# Nanobody designs against bacteriohemerythrin

The target was bacteriohemerythrin from the Terrabacteria group.

Target sequence: MLMWKDEYCIGIDKIDNQHKHLFEIGNRAYDLLNDQFRLDKYDRIVEIIEELRQYTIYHFKSEEEYMQSISYKKFFSQKVQHDYFIKKINEVDLSEIDENQDAYLKDLLAFVFEWILKHILEEDKMINS

Starting nanobody, numbered sequentially rather than by an antibody scheme: QVQLQESGGGLVQAGGSLTLSCAVSGLTFSIYIVGWFRQAPGKEREFVAAIVISNGNTYYTDSVKGRFTISRDNAKNTVFLQMNSLKPEDTAVYYCAAEVRYTDEDTGEVEWDFYWGQGTQVTVSS

Predicted structure:
Amino acid sequence: MLMWKDEYCIGIDKIDNQHKHLFEIGNRAYDLLNDQFRLDKYDRIVEIIEELRQYTIYHFKSEEEYMQSISYKKFFSQKVQHDYFIKKINEVDLSEIDENQDAYLKDLLAFVFEWILKHILEEDKMINS
Amino acid sequence: QVQLQESGGGLVQAGGSLTLSCAVSGLTFSIYIVGWFRQAPGKEREFVAAIVISNGNTYYTDSVKGRFTISRDNAKNTVFLQMNSLKPEDTAVYYCAAEVRYTDEDTGEVEWDFYWGQGTQVTVSS
Repeated sequence: MLMWKDEYCIGIDKIDNQHKHLFEIGNRAYDLLNDQFRLDKYDRIVEIIEELRQYTIYHFKSEEEYMQSISYKKFFSQKVQHDYFIKKINEVDLSEIDENQDAYLKDLLAFVFEWILKHILEEDKMINS
Repeated sequence: QVQLQESGGGLVQAGGSLTLSCAVSGLTFSIYIVGWFRQAPGKEREFVAAIVISNGNTYYTDSVKGRFTISRDNAKNTVFLQMNSLKPEDTAVYYCAAEVRYTDEDTGEVEWDFYWGQGTQVTVSS
């Protein structure tokens, strides 16, 4: 479970709401992975992971637009990190996921949200400081 | 301080090519990333391309991928933007920029700064 905390807010409403929405998407994926009785969970999990991928791209574009608008001094560093993460999530091949890969999917989600939370706390908070 | 001097701008026909140069001088050891922004008439300045000095990795905005190439010549502290298959939409003032990272002597903390060149005009005619 991904617990949103108010301390994760960076003080920019649009970006803060998008961060919250990322956590909502991730929690839907975790809930399905932990549902031992759902027969169609892997197809639904693949759909949610694709939703997460697309929303992350949208979210990073929103952050980059904001950072450009204020001439943020670490814009290049942020862009580098955003493109790295998008490359990593785009390398994931979900076409052959089945019930024997629960641990892989949990590890993938853990990687994604550990990266996102670290990025929020270590990089995004600097945007408004 | 870091100083950036662009050159190589000019008028070119659509489909043509142009190479921009950015000569970097001053405290060059602190430069982390060098890149290009552009500003078309009546628009906000937008990111074009960047290169990480330590490892040579490159990054591009979507609209220039496959057409523009950023590169560097470490021996002369110069960064290049090779622009191919130019379109009228590429018409803009192109700014070289540098992200600088250093340790503050007084606090011991890592500090960040950002430096801009003066810009060079690129005009792509139809």

All structures and binding changes described here were computational predictions, not laboratory measurements.

## CDR2 and CDR3

The Y59F/F114Y form of the binder was predicted to grip the target far less tightly than the starting design. In CDR2, F59 lay against target V80 and D83 as the tyrosine had, and in CDR3, Y114 kept the phenylalanine's contacts with target K73 and F76. One ring had lost a hydroxyl and the other had gained one. Burying a hydroxyl without a partner can be costly, but the unchanged contacts did not explain the drop. The starting design remained the current lead.

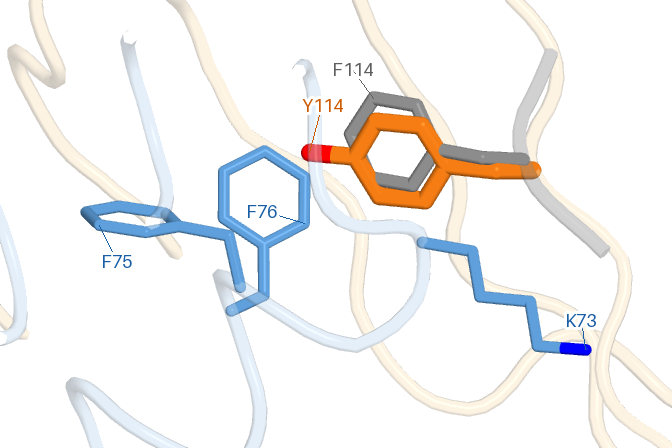
F114Y beside target K73, F75 and F76, with the old side chain in gray, the new one in orange and target residues in blue. Only one of the repeated predictions is pictured each time, with dashes for its possible hydrogen bonds; the text follows the consensus of the predictions, so the two can differ.

With Y32K/Y59F, engagement with the target was expected to be roughly preserved, and the lead stayed as it was. In CDR1, Y32 had only grazed target S77, and K32 made no lasting contact. F59 again met target V80 and D83, while binder W112 gained a backbone hydrogen bond to target K73. Since Y59F was tolerated here, F114Y became the likelier cause of the previous loss, though it was never tested alone.

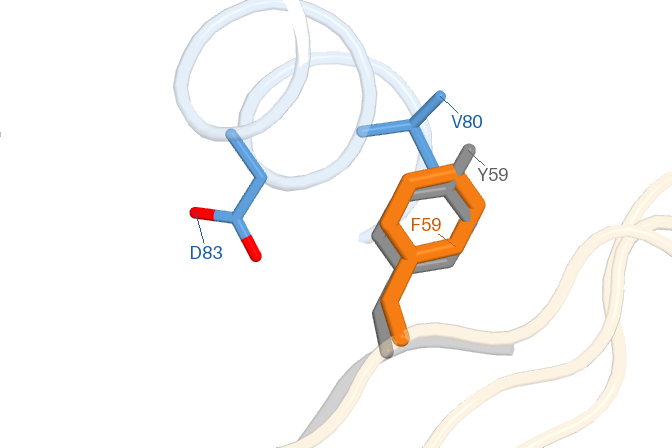
Y59F beside target V80 and D83.

Relative to the current lead, Y102R/W112H made little difference to the predicted association and was not kept. CDR3 position 102 had no consistent contact with the target as either tyrosine or arginine. H112 rested against target K73 and K74 just as the tryptophan had, and binder I33 picked up a contact with target S77. A smaller, more polar ring was apparently enough beside these two loop lysines.

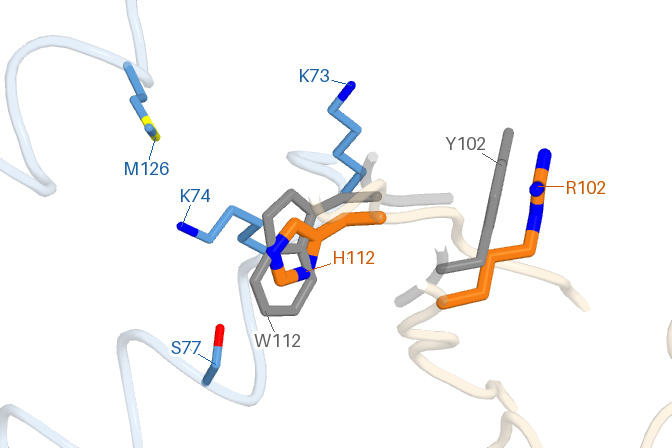
Y102R/W112H, shown with target K73, K74, S77 and M126.

## The surface around target F76

The A50M/E99N variant was predicted to associate far less readily than the current lead, and no reliable binding pose emerged. In the lead, A50 of CDR2 sat against target F76. E99 of CDR3 touched target K74 and F76, and it hydrogen-bonded to the backbone of target F76 and S77 and to the serine itself. Methionine may have crowded the phenylalanine, while the shorter, uncharged asparagine may have fallen short of those bonds.

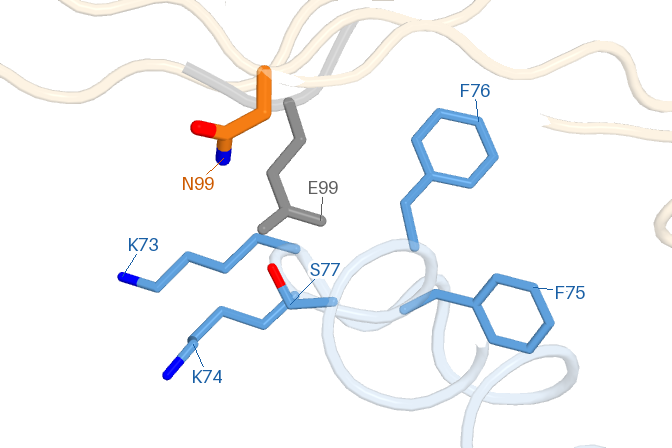
E99N laid onto the lead's pose, near target K74, F76 and S77.

The Y59F/E99R form was also predicted to hold the target far less tightly, and it could not be placed with confidence. Phenylalanine at binder position 59, next to target V80 and D83, had already been tolerated once, so suspicion fell on the arginine. It replaced a hydrogen-bond acceptor with a donor and brought positive charge near target K73 and K74, a plausible mismatch on both counts.

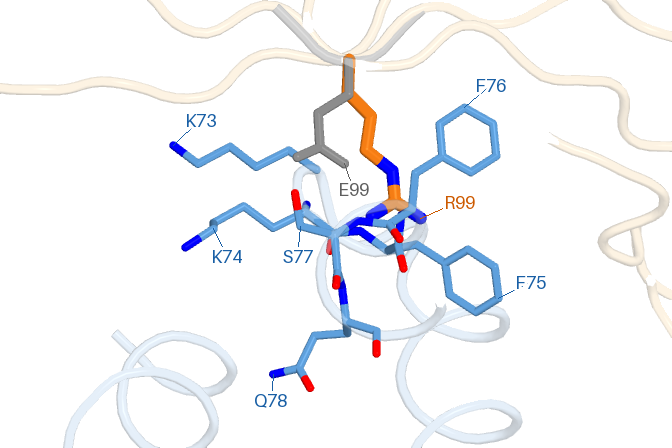
E99R laid onto the lead's pose, near target K73, K74, F76 and S77.

With Y32S/I33W, modelled engagement was severely impaired. Both substitutions were in CDR1, where Y32 had skimmed target S77 and I33 had leaned on target F76. There was no dependable pose in which to inspect the new contacts. Position 32 had earlier accepted the loss of its ring, so the more likely problem was a tryptophan too bulky for the space beside target F76.

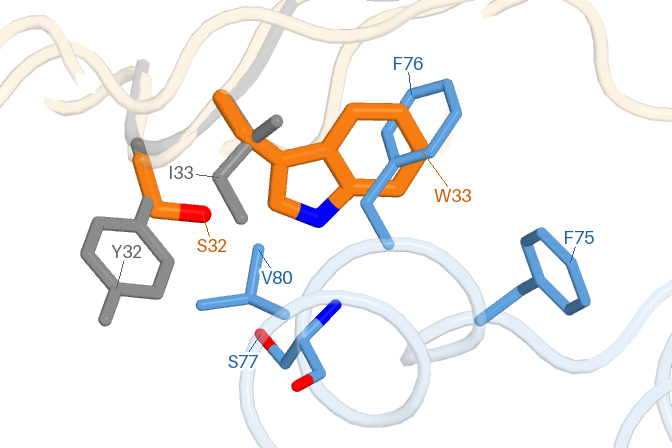
Y32S/I33W laid onto the lead's pose, near target F76, S77 and V80.

Against the current lead, Y32G/G35V greatly weakened the predicted association and left the binding mode unresolved. Binder Y32 and G35 had made only marginal contact, with target S77 and F76 respectively. A glycine can matter for the room it leaves, however, and a branched valine may have taken space that the target's ring needed. The new glycine at position 32 could also have loosened CDR1.

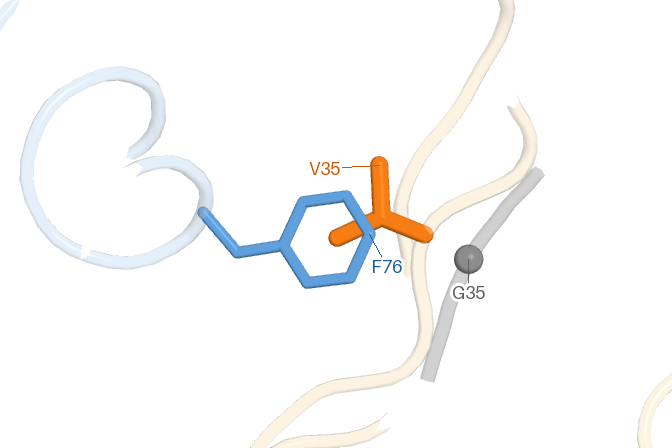
G35V laid onto the lead's pose, beside target F76.

The G35A/A98S variant was expected to bind much less readily than the current lead. Binder G35 and A98, the latter in CDR3, had each just brushed target F76, and the variant gave no trustworthy arrangement. The substitutions added only a methyl and a hydroxyl. This suggested very little tolerance near the target's ring, although it did not show which addition mattered.

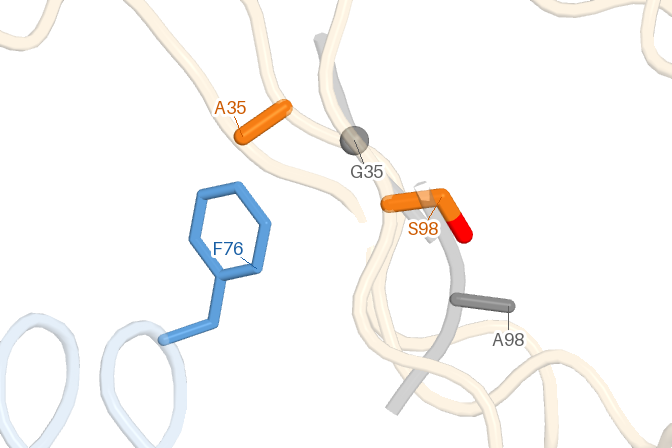
G35A/A98S beside target F76.

The I33W/V34I form had a far weaker predicted grip, again without a settled pose. In CDR1 of the lead, I33 had pressed against target F76 while V34 had hardly reached it. Tryptophan at position 33 had now accompanied a large loss with two different partner substitutions. That supported the crowding explanation, though the extra carbon at position 34 could have contributed.

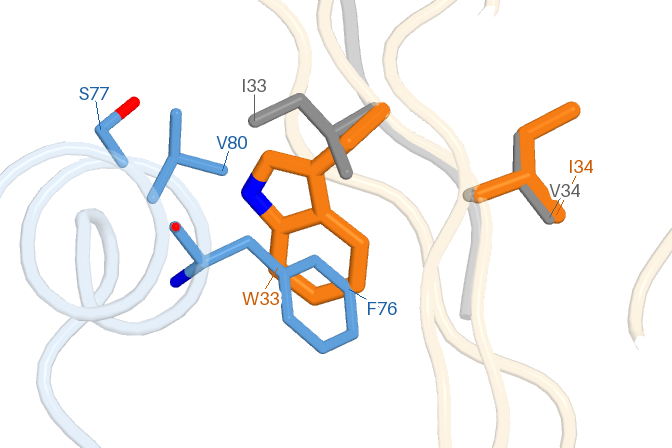
I33W/V34I laid onto the lead's pose, near target F76, S77 and V80.

When the binder took on A97W/E99G, its computed engagement fell steeply and no convincing complex formed. A97, at the base of CDR3, had offered only a methyl group to target F76, and a tryptophan there probably competed with the ring for space. Glycine at position 99 also removed the side chain that had hydrogen-bonded to target F76 and S77. Either change might have been enough.

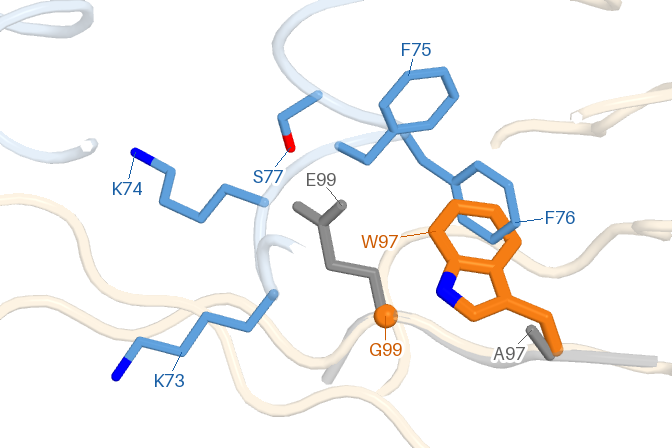
A97W/E99G laid onto the lead's pose, near target K74, F76 and S77.

Compared with the current lead, G35Q/Y59K sharply weakened the predicted association. Binder G35 had been at the edge of contact with target F76, and Y59 had covered target V80 and D83. Lysine could in principle pair with that aspartate, but the pose was too uncertain to show it. Glutamine may have obstructed target F76, and lysine gave up the flat ring that had covered the valine.

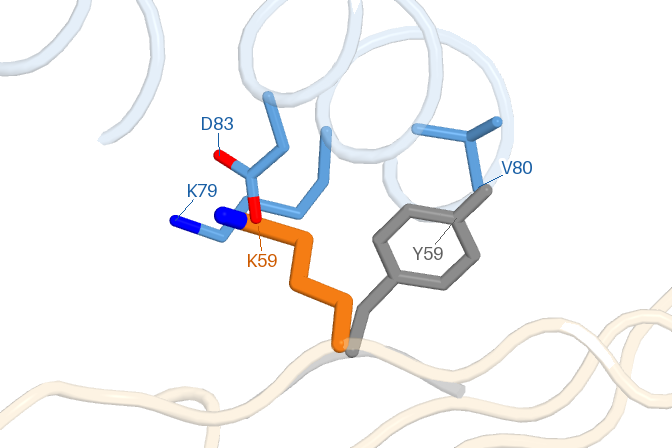
Y59K laid onto the lead's pose, near target K79, V80 and D83.

The G35I/A98V variant was predicted to associate much less readily and had no well-defined position on the target. Both binder residues had only fringed target F76, and both became branched and hydrophobic. Such side chains often suit an aromatic neighbor, but here they seemed to have no room. None of these variants had displaced the starting design as the current lead.

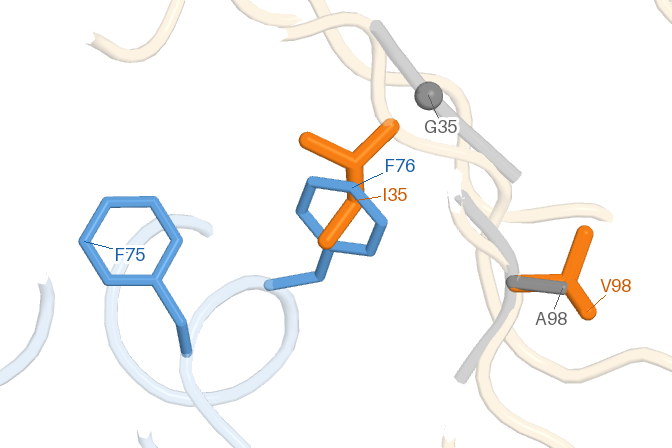
G35I/A98V laid onto the lead's pose, near target F75 and F76.

## CDR3 and the adjoining CDR1 positions

The D106R/F114L form was predicted to grip the target more tightly, and it became the current lead. CDR3 position 106 made no persistent target contact before or after its charge was reversed. L114 kept the phenylalanine's contacts with target K73 and F76. A smaller aliphatic side chain may have fitted better between the lysine's hydrocarbon stem and the ring, but an indirect effect of R106 could not be excluded.

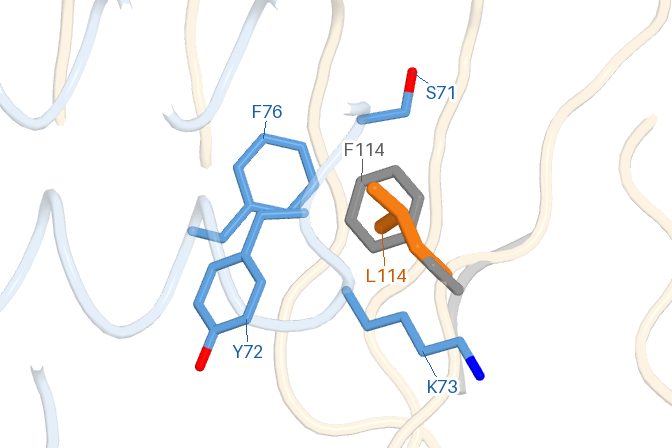
F114L beside target S71, Y72, K73 and F76.

Adding I33G/E99F to this new lead left the expected engagement about the same, and the pair was not carried forward. The binder adopted a different pose. G33 retained only a glancing contact with target F76, where the isoleucine had rested. F99 lost the glutamate's hydrogen bonds and its contacts with target K74 and S77, lying instead against target F76, K79 and V80. Nonpolar contact in another arrangement apparently compensated, so the glutamate was not indispensable in every pose.

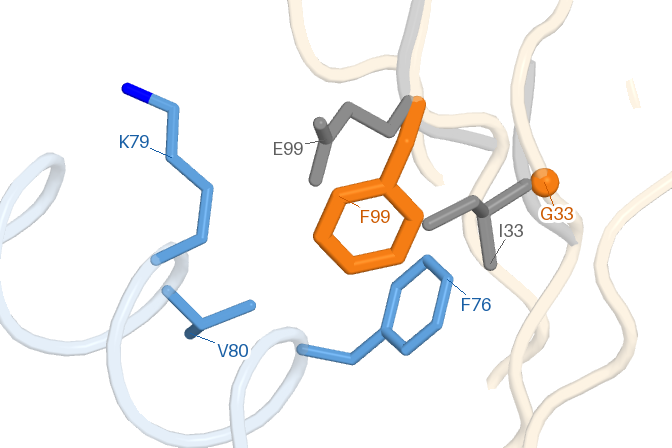
I33G/E99F near target F76, K79 and V80, with the previous binder laid onto the new pose.

Relative to the current lead, G35I/E99W greatly weakened the modelled association and yielded no credible pose. Isoleucine again filled the space that binder G35 had left near target F76, and tryptophan could not reproduce the glutamate's hydrogen bonds to target F76 and S77. An aromatic residue at position 99 had just been tolerated alongside G33, so the loss could not simply be blamed on placing a ring there.

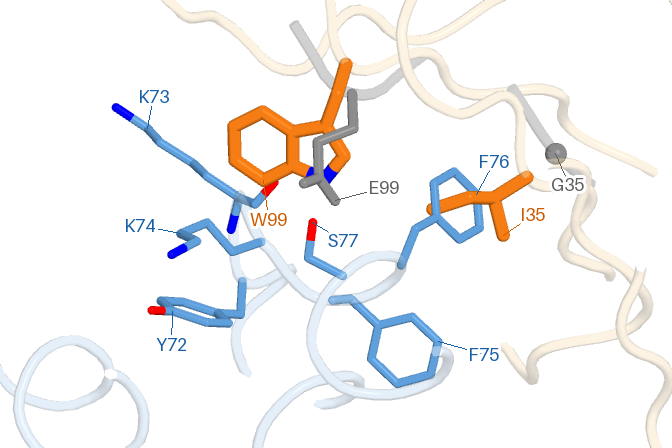
G35I/E99W laid onto the lead's pose, near target K74, F75, F76 and S77.

The I33A/L114M variant was predicted to associate more readily than the current lead and replaced it. A33 still touched target F76 despite being smaller than isoleucine, and M114 kept the leucine's contacts with target K73 and F76. Elsewhere, binder Y32 settled against target S77, and framework E44 reached target S69. Less bulk at position 33 and a flexible chain at 114 may have let the surfaces sit closer, though their contributions were not separated.

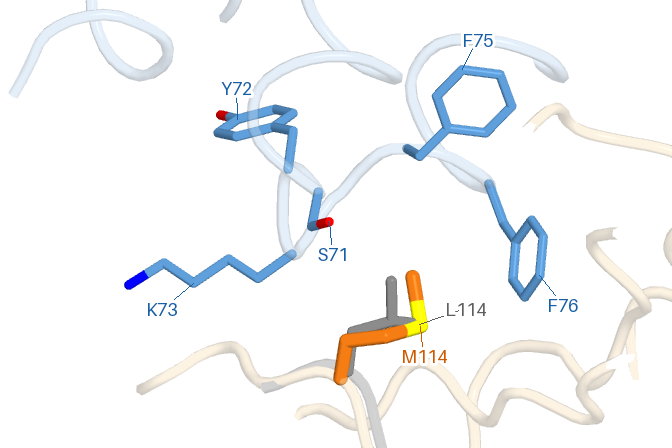
L114M beside target Y72, K73, F75 and F76.

The G35K/A97H form was predicted to hold the target far less tightly than that lead, and it was set aside. Binder G35 had been just within reach of target F76, and A97 had lain directly against it. The variant could not be positioned reliably. Two larger, polar side chains probably crowded the ring, and burying a lysine would have added a further cost.

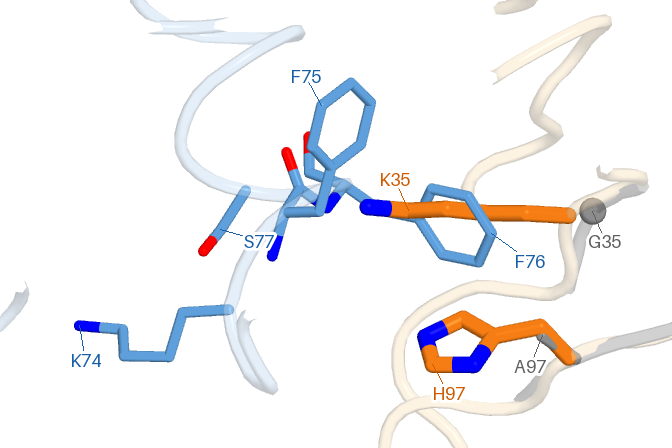
G35K/A97H laid onto the lead's pose, near target K74, F75, F76 and S77.

## The whole interface

The best design overall carried I33A/D106R/F114M. Its predicted binding was far better than that of the starting nanobody, and its interface was modelled with confidence.

Final sequence: QVQLQESGGGLVQAGGSLTLSCAVSGLTFSIYAVGWFRQAPGKEREFVAAIVISNGNTYYTDSVKGRFTISRDNAKNTVFLQMNSLKPEDTAVYYCAAEVRYTDERTGEVEWDMYWGQGTQVTVSS

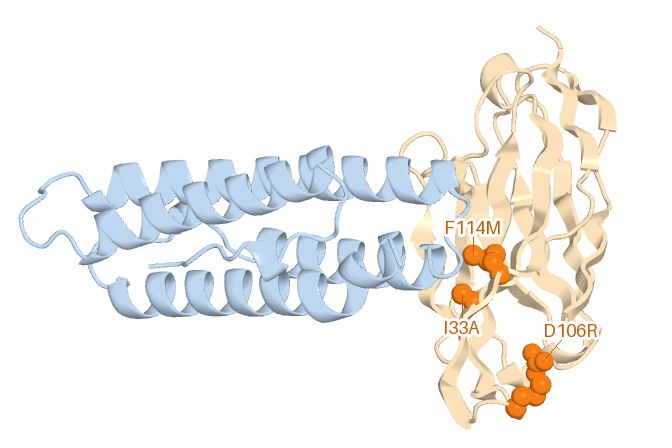
The final complex, with the target in pale blue, the binder in pale orange and side chains that differ from the start as orange spheres.

The predictions favored a binder that enclosed target F76 while leaving it room. Small side chains at binder A33, A50 and A97, the framework rings F37 and F47, and a flexible, nonpolar M114 surrounded it, with G35 and A98 nearby. Binder F37 and F47 also covered target F75, and F47 touched target K79 and made a backbone hydrogen bond to target Q68.

In this pose, the favored residue at binder position 99 was glutamate, which hydrogen-bonded to target F76 and S77 and lay against target K73 and K74. Phenylalanine matched it only together with G33 and a different pose. At the edges, binder position 59 accepted tyrosine or phenylalanine over target V80 and D83, and position 112 accepted tryptophan or histidine beside target K74. Binder Y32 met target S77, E44 met target S69, and D62 formed a salt bridge with target K61. R106 was retained without any evident contact role.

The predictions argued most consistently against adding bulk around target F76. Every design with a side chain at binder position 35, tryptophan at 33, or a larger residue at 50, 97 or 98 fared far worse, as did those with arginine at 99 or tyrosine at 114. Because all substitutions came in pairs, the repeated patterns, above all the preference for glycine at position 35, were better supported than any single case.